The target was beta-lactoglobulin from Notamacropus eugenii.

Target sequence: VENIRSKNDLGVEKFVGSWYLREAAKTMEFSIPLFDMDIKEVNLTPEGNLELVLLEKADRCVEKKLLLKKTQKPTEFEIYISSESASYTFSVMETDYDSYFLFCLYNISDREKMACAHYVRRIEENKGMNEFKKILRTLAMPYTVIEVRTRDMCHV

Starting binder sequence: PDFINSHGDRPYIQLPYNDRVRAVLRRYGVTLARPGDVRPLDVRGIEAFVELDEDFLNVYPRDPDASAEEIRRIARALQ

Predicted starting complex, target first:
Amino acid sequence: VENIRSKNDLGVEKFVGSWYLREAAKTMEFSIPLFDMDIKEVNLTPEGNLELVLLEKADRCVEKKLLLKKTQKPTEFEIYISSESASYTFSVMETDYDSYFLFCLYNISDREKMACAHYVRRIEENKGMNEFKKILRTLAMPYTVIEVRTRDMCHV
Amino acid sequence: PDFINSHGDRPYIQLPYNDRVRAVLRRYGVTLARPGDVRPLDVRGIEAFVELDEDFLNVYPRDPDASAEEIRRIARALQ
């Protein structure tokens, strides 16, 4: 896909701003309550890390923050999940920065703990759907899929 | 037609619709011939519906409030 950048050319600053969840896939062993909610904002830190501010719906909307630490691979970041005492790799699979963003998250030590997500800049955006299906065809195990069609979720 | 509630769409189980999955479904007496076909499936007492969606198999528990354990049992049976 012509929107994919080289590993040395990922424009991390271009991810800033808001993203709406369109669809996600989670393996049966993936139990973290992440990426079933919109991203309120993505911020670039001075160190070159990304901070995700997520909006979780409970009785009301609450913010949850995640730090994605850069690695030597420009398309990969590390997230520490304290509830599991474990690190996950956050891998940017494909993006055009302006419309859609695909990533997969997997436990470094247990590849059965994996999730992938498709985020979009605008609620009605369809870009990335075929590319997301290509990712799903590579999964070797059953997974659950969430397709967000009803938008009674937290927004900014 | 069921409304999709405001908490988002119900999750479903998905697999690639390959020869292995087709063989498993045949053991349950299920054949999907055309895109969009839907058939009932009983997985050891857990009722579900299976749908052929392009080259994917979608599996929906009949109970929209099916537990995580029921979902895992269905997924395990299709491997």

Nothing here was measured experimentally; all structures and binding outcomes are computational predictions.

## Variant 1

Q14→M replaced a glutamine in the binder's first strand. Q14 paired backbones with target Y143, made a further hydrogen bond to it, and lay against target Y143 and V145. The template, meaning the best design so far and here the starting sequence, was predicted to remain much the better binder. The variant could not be placed reliably on the target. Methionine has similar reach but no amide, suggesting that the polar tip mattered.

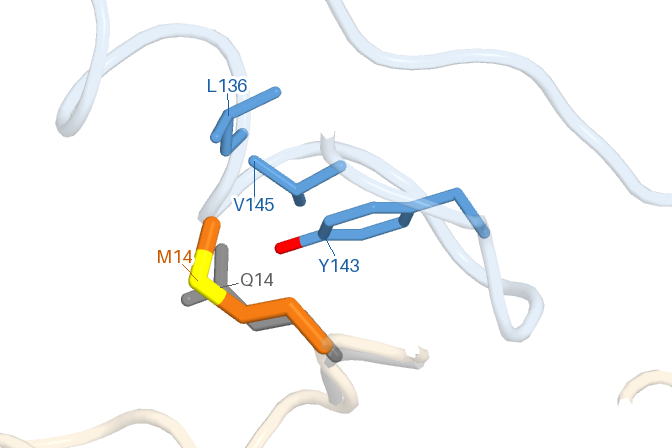
Q14→M overlaid on the earlier pose, with the old side chain gray, the new one orange, and target L136, Y143 and V145 blue. Throughout, dashed lines are the polar contacts of just the one model drawn; only those that persist from model to model count as bonds in the text.

## Variant 2

P16→I changed a first-strand proline that only grazed target R137 and L139. Predicted binding was severely impaired, and no dependable arrangement emerged. Such faint contacts did not explain the loss; the proline ring may have served to restrain the binder's backbone.

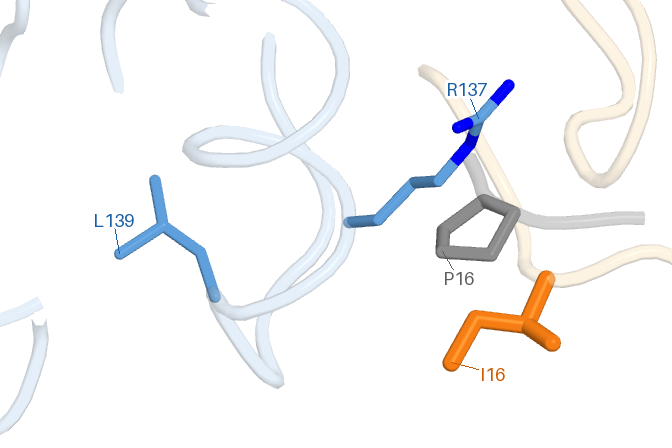
P16→I beside target R137 and L139.

## Variant 3

Y12→F/E54→W/D55→S altered two regions. In the first strand, Y12 paired backbones with target V145, rested on V145 and E147, and hydrogen-bonded to E147. In a binder loop, E54 formed salt bridges with target K133 and R137, and D55 with R137. The swaps were expected to leave the binder holding far less tightly. Its position became uncertain. Removing both acids opposite a basic patch was a plausible cause, although neither loop swap was tested alone.

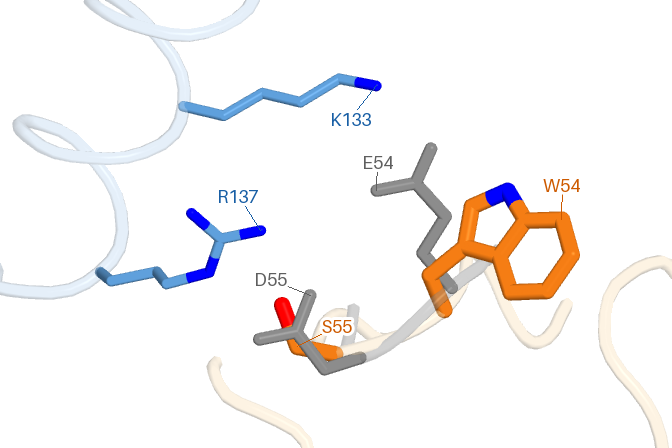
E54→W/D55→S overlaid on the earlier pose, with target K133 and R137.

## Variant 4

I71→L exchanged isomers in the binder's second helix, where I71 touched target M28. The variant was dropped, with much worse predicted binding. It yielded no trustworthy complex, and the original contact did not explain why moving a side-chain branch cost so much.

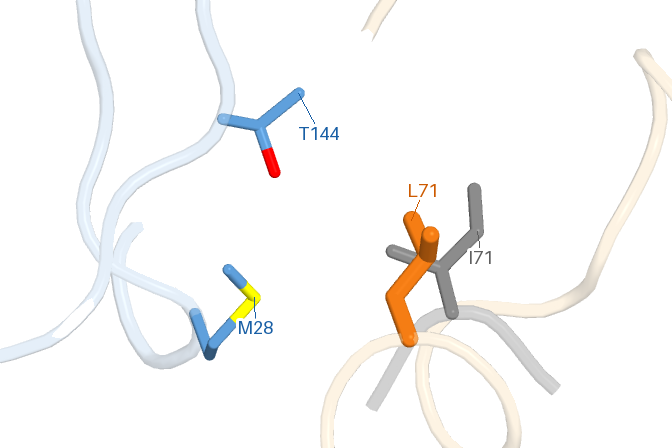
I71→L near target M28 and T144.

## Variant 5

Y12→L removed the first-strand ring that lay across target V145 and E147, along with the hydroxyl available to E147. The template was predicted to be the better binder by a wide margin. No clear binding mode remained, perhaps because a shorter, branched side chain could not cover the surface as a flat ring did.

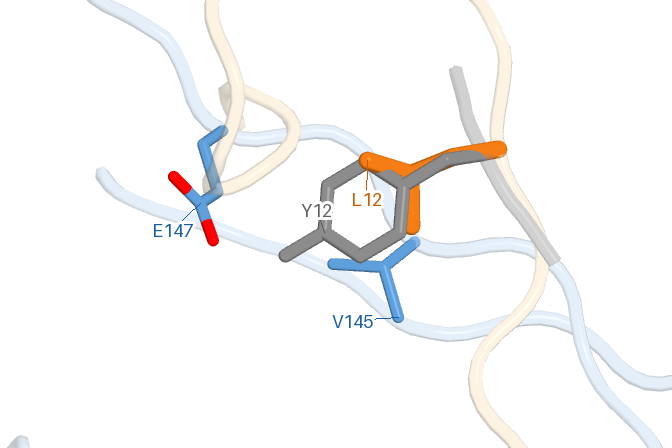
Y12→L superimposed on the earlier pose, with target V145 and E147.

## Variant 6

I71→F put an aromatic ring in place of the second-helix isoleucine that touched target M28. Predicted binding improved, and this variant became the template. F71 rested against target T144 instead. The longer side chain probably helped by reaching the target strand with which the binder was already paired.

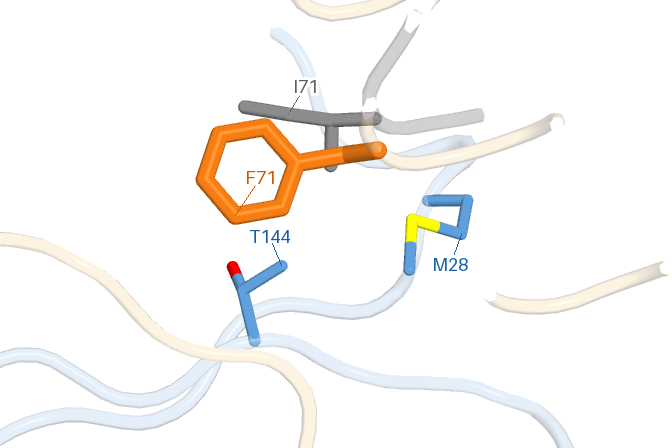
I71→F with target M28 and T144.

## Variant 7

R10→K/Q14→I/D53→S changed three strand residues. Binder R10 brushed target V145, Q14 hydrogen-bonded to target Y143, and D53, in the third strand, had no lasting target contact. By prediction, the swaps left the binder attached far less tightly, and its placement was unresolved. Loss of the Q14 amide was a reasonable suspect, given Q14→M, but the effects could not be separated.

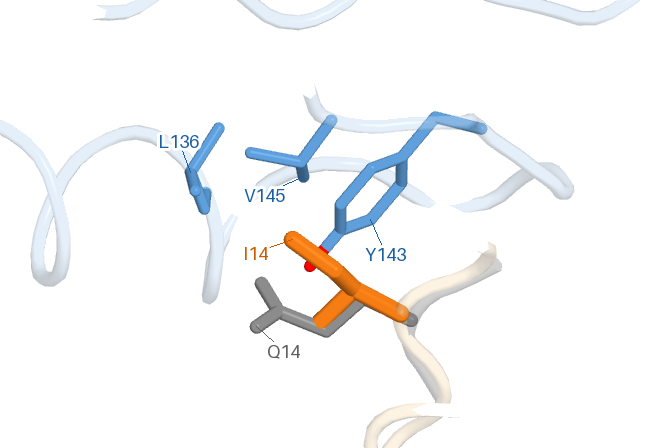
Q14→I laid over the earlier pose, with target L136, Y143 and V145.

## Variant 8

N5→Q/Y12→S/R72→L involved a loop asparagine that skimmed target R149, the tyrosine over target V145 and E147, and a second-helix arginine that leaned on target M28 in this template. The variant was discarded, its computed binding far worse. No reliable complex was obtained. Serine offered little of the ring's packing surface, which may have contributed alongside the other swaps.

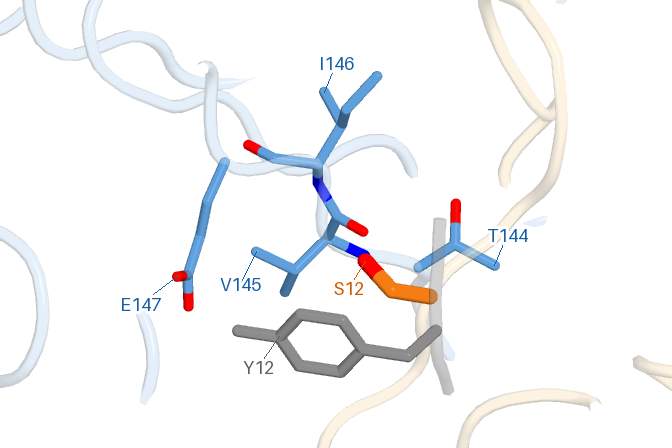
Y12→S overlaid on the earlier pose, with target T144 through E147.

## Variant 9

Q14→R placed a longer, charged side chain where glutamine had hydrogen-bonded to target Y143 and touched V145. With this swap made, the template was still predicted to be the better binder. R14 kept the backbone pairing and the packing against both target residues, but lost the additional hydrogen bond to Y143. Glutamine therefore seemed to supply a bonding geometry that polarity alone did not replace.

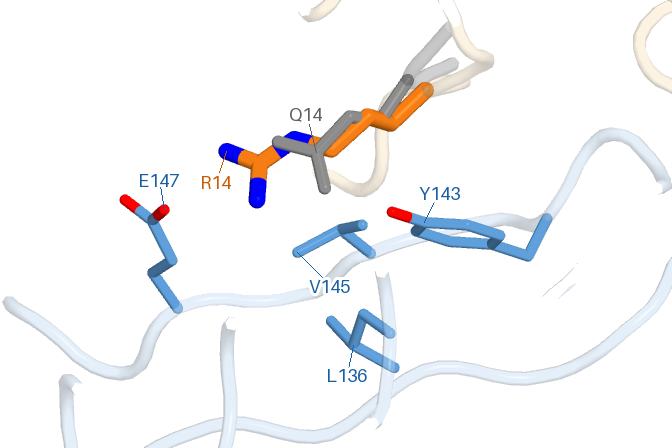
Q14→R among target L136, Y143, V145 and E147.

## Variant 10

F71→Y added a hydroxyl to the second-helix ring that rested on target T144. Modelled binding was greatly impaired, and the binder had no well-defined position. The hydroxyl may have crowded the site, or been shielded from water without finding a hydrogen-bond partner.

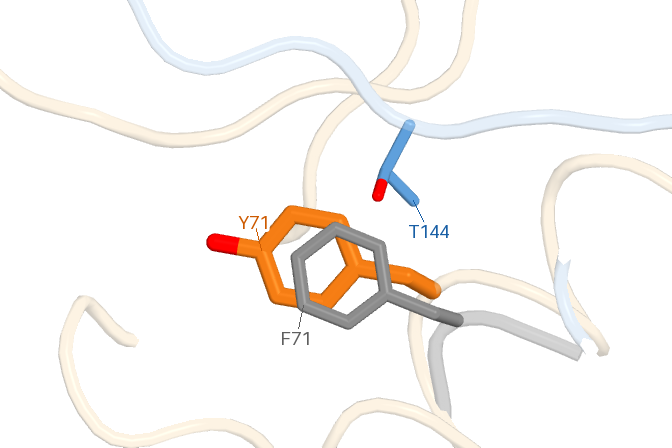
F71→Y superimposed on the earlier pose, beside target T144.

## Variant 11

Q79→M changed the binder's C-terminal residue, which lay against target P142. The calculation suggested that the swap left the binder holding less tightly. M79 still touched P142, and binder R72 gained a hydrogen bond to the backbone of target M28. These contacts did not account for the decline.

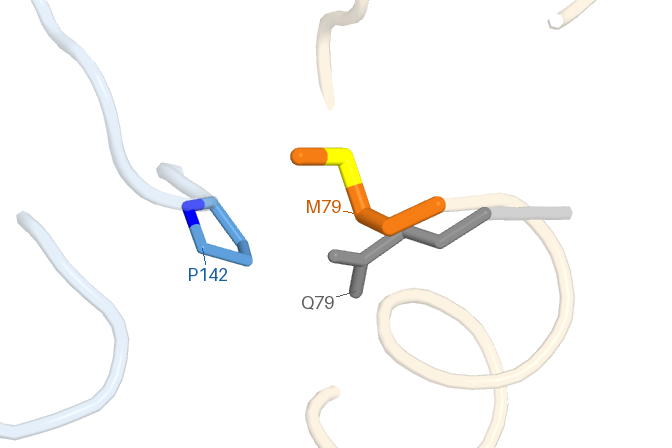
Q79→M next to target P142.

## Variant 12

N5→Y/Q14→Y/F71→V replaced the loop residue grazing target R149, the glutamine bonded to target Y143, and the ring on target T144. The variant was dropped, as it was predicted to bind far worse. Its contacts could not be assigned with confidence. Losing either the amide at position 14 or the reach at position 71 could have hurt, and the part played by Y5 was unknown.

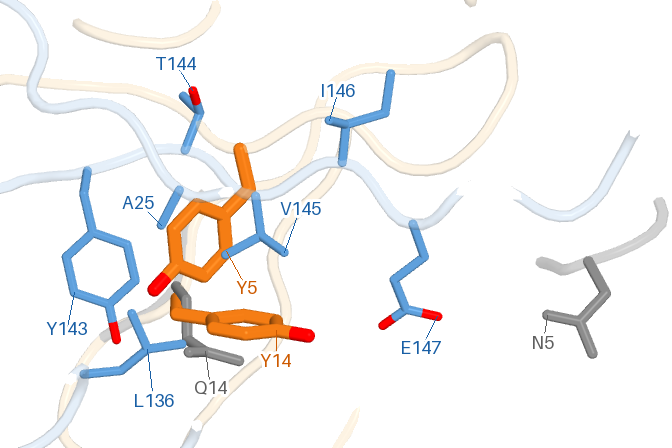
N5→Y/Q14→Y overlaid on the earlier pose, with target A25, L136 and Y143 through E147.

## Variant 13

D9→E lengthened a first-strand acid by one methylene. In the template, D9 lay against target V148, R149 and T150, with hydrogen bonds to the backbones of the latter two and to the T150 side chain. The template was expected to remain by far the better binder. The variant found no convincing fit, possibly because the extra length displaced the carboxylate from those closely spaced partners.

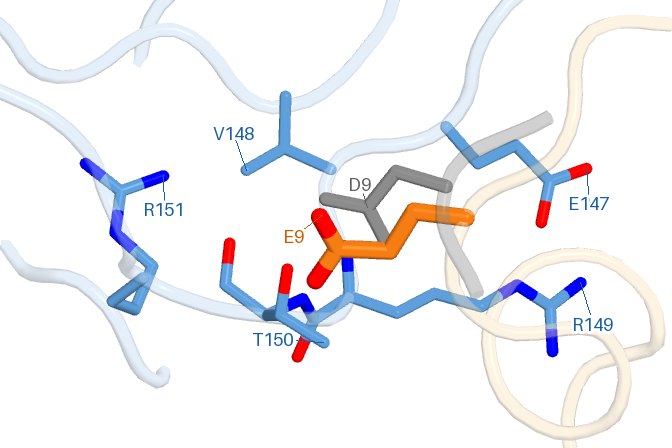
D9→E laid over the earlier pose, with target E147 through R151.

## Variant 14

Q14→Y, now made alone, put a phenol in place of the amide beside target Y143 and V145. Computed binding was sharply impaired, with no reliable docking geometry. Tyrosine can form hydrogen bonds, but its rigid bulk presumably could not reproduce glutamine's. This swap was thus sufficient for a large loss even without its companions in variant 12.

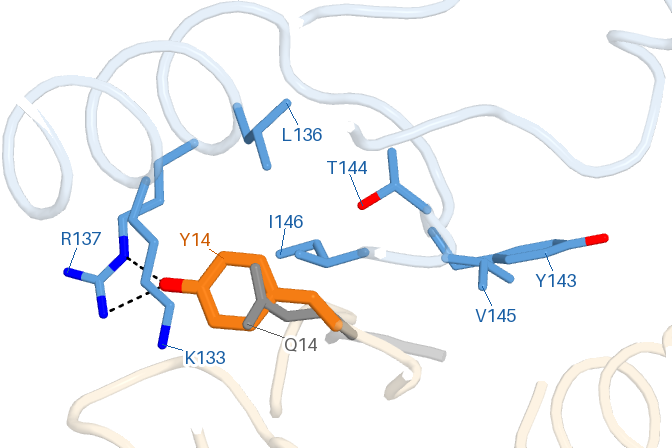
Q14→Y with target K133, L136, R137 and Y143 through I146.

## Variant 15

D9→R/P11→V/L15→M changed three first-strand positions. D9 was held against target V148, R149 and T150, P11 only brushed target V145 and I146, and L15 had no persistent contact in this template. Together the swaps were predicted to leave the binder holding far more tightly, and all three passed into the new template.

R9 formed a salt bridge with target D36, hydrogen-bonded to the backbones of target D36 and T150, and lay along D36, I146 and V148. Binder V11 met target I146, and binder M15 met target P142. Nearby, binder G8 gained backbone hydrogen bonds with target R149 and T150, and binder I4 settled against R149, while binder F56 lost contact with target K133.

Arginine's length and charge plausibly tied the strand to another target loop. Valine, which suits an extended strand and has the backbone NH that proline lacks, may have made the pairing more regular. The gain could not be assigned to any single swap.

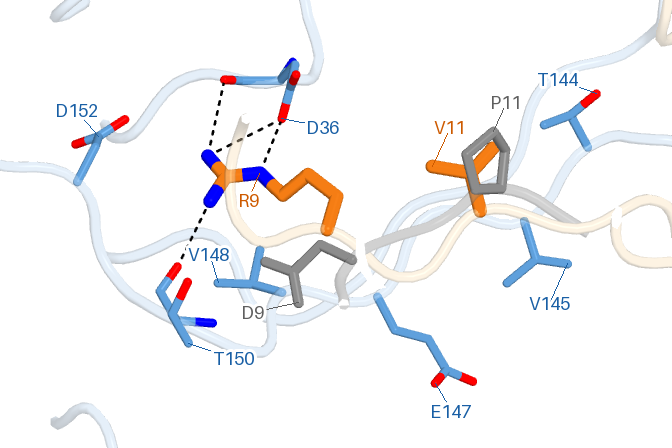
D9→R/P11→V with target D36, V145, E147, V148 and T150.

## Variant 16

R10→D reversed a first-strand charge. In the new template, R10 paired backbones and formed a salt bridge with target E147, while lying against the like-charged target R149. The variant was set aside, with worse predicted binding. D10 kept the backbone pairing and formed a salt bridge with R149, but now sat close to the negative E147, and binder R9 lost its packing against target D36. Either charge met both an attraction and a repulsion here, and arginine apparently struck the better balance.

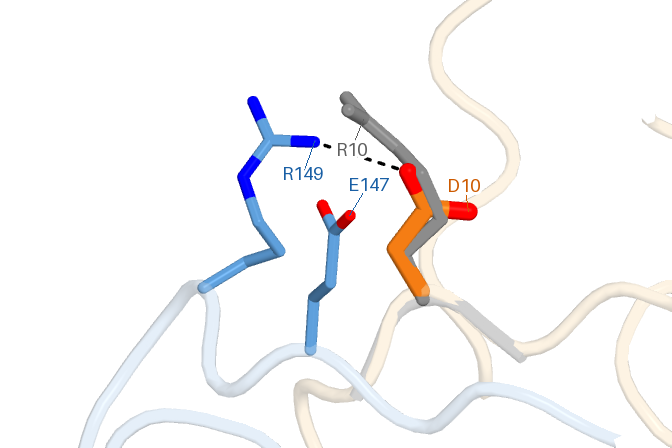
R10→D beside target E147 and R149.

## Variant 17

R10→V/Y12→W/I13→K replaced the arginine bridging to target E147, the tyrosine over target V145 and E147, and a first-strand isoleucine against target M28. The template was predicted to bind much better than this combination, which could not be positioned with any certainty. A lost salt bridge, an oversized ring and a charge beside a nonpolar methionine were all possible causes, none of them isolated.

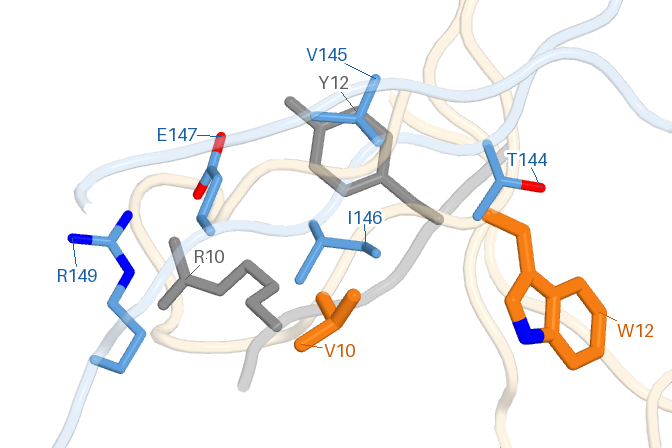
R10→V/Y12→W overlaid on the earlier pose, with target T144 through E147 and R149.

## Variant 18

Y12→F removed only the hydroxyl from the tyrosine that covered target V145 and hydrogen-bonded to target E147. Predicted binding was essentially preserved, and the template kept its tyrosine. F12 retained the backbone pairing with V145 and the packing on both residues. The hydrogen bond to E147 disappeared, as did the packing of binder R9 against target D36. In this template, at least, the ring appeared to be enough.

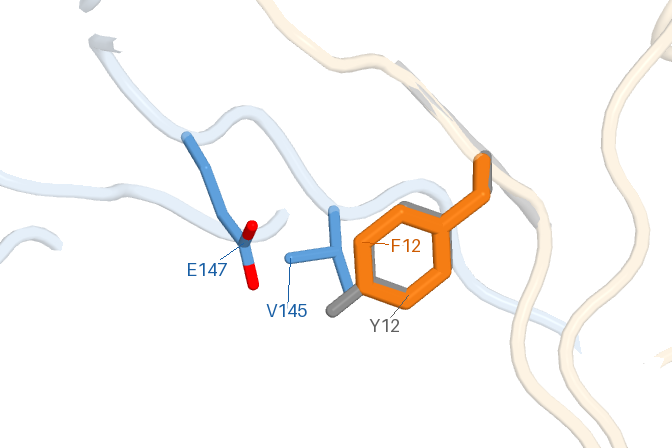
Y12→F with target V145 and E147.

## Variant 19

R9→G removed the first-strand side chain that bridged to target D36 and lay along target I146 and V148. The swap was expected to leave the binder attached much less tightly. G9 made only glancing contact with target E147 and R149. Binder G8 lost its backbone bonds to target R149 and T150, and binder I4 left R149.

Binder H7 gained a hydrogen bond to the target D36 backbone and a contact with V148, and binder F56 returned to target K133, but these evidently did not compensate. R9 probably supported its neighbours' contacts as well as its own, although glycine's flexibility may have added to the loss.

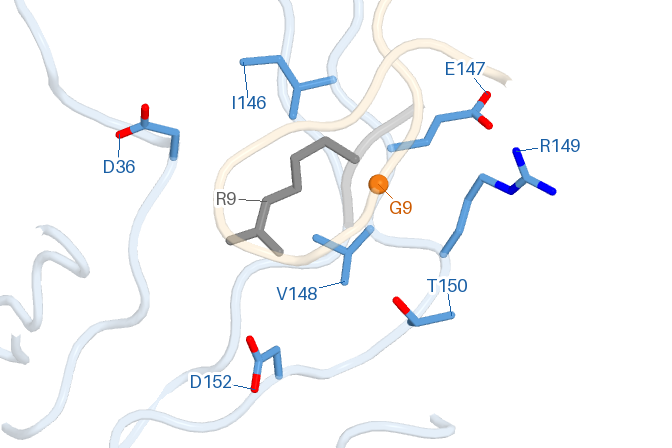
R9→G with target D36, I146 through T150, and D152.

## The resulting design

The best design overall was variant 15, which carried D9→R/P11→V/L15→M/I71→F relative to the start. It was predicted to bind far better than the starting design, and its interface was modelled with confidence.

Final binder sequence: PDFINSHGRRVYIQMPYNDRVRAVLRRYGVTLARPGDVRPLDVRGIEAFVELDEDFLNVYPRDPDASAEEFRRIARALQ

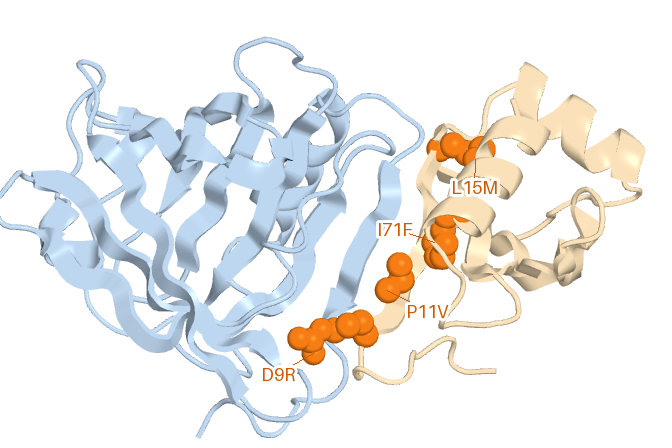
The whole final complex, with the target pale blue, the binder pale orange and the side chains that differ from the start as orange spheres.

## What the target wanted from a binder

The predictions favored a binder strand paired along target Y143 to T150, held by backbone hydrogen bonds from binder R10, Y12 and Q14 and the adjoining G8. At binder position 9 they favored arginine, which reached target D36 while its stem lay over I146 and V148. Position 10 did better with arginine than aspartate opposite target E147. Position 12 suited a six-membered aromatic ring, with the hydroxyl dispensable in the final template. At position 14, glutamine, hydrogen-bonded to target Y143, outperformed every replacement tried.

Nonpolar contacts surrounded this pairing. Phenylalanine was the preferred residue at binder position 71, against target T144. Binder V11 and M15 covered target I146 and P142, though their separate worth was not established, and binder I13 and A75 rested on target M28. The binder acids E54 and D55 met target K133 and R137, a pairing that appeared useful but was changed only in combination.

The predictions argued against glycine at binder position 9, or glutamate in place of its original aspartate. They also disfavored leucine at 12, methionine, arginine or tyrosine at 14, leucine or tyrosine at 71, and methionine at 79. Even the lightly engaged P16 was far better kept than changed to isoleucine, so sparse contact was no assurance that a position was free to vary.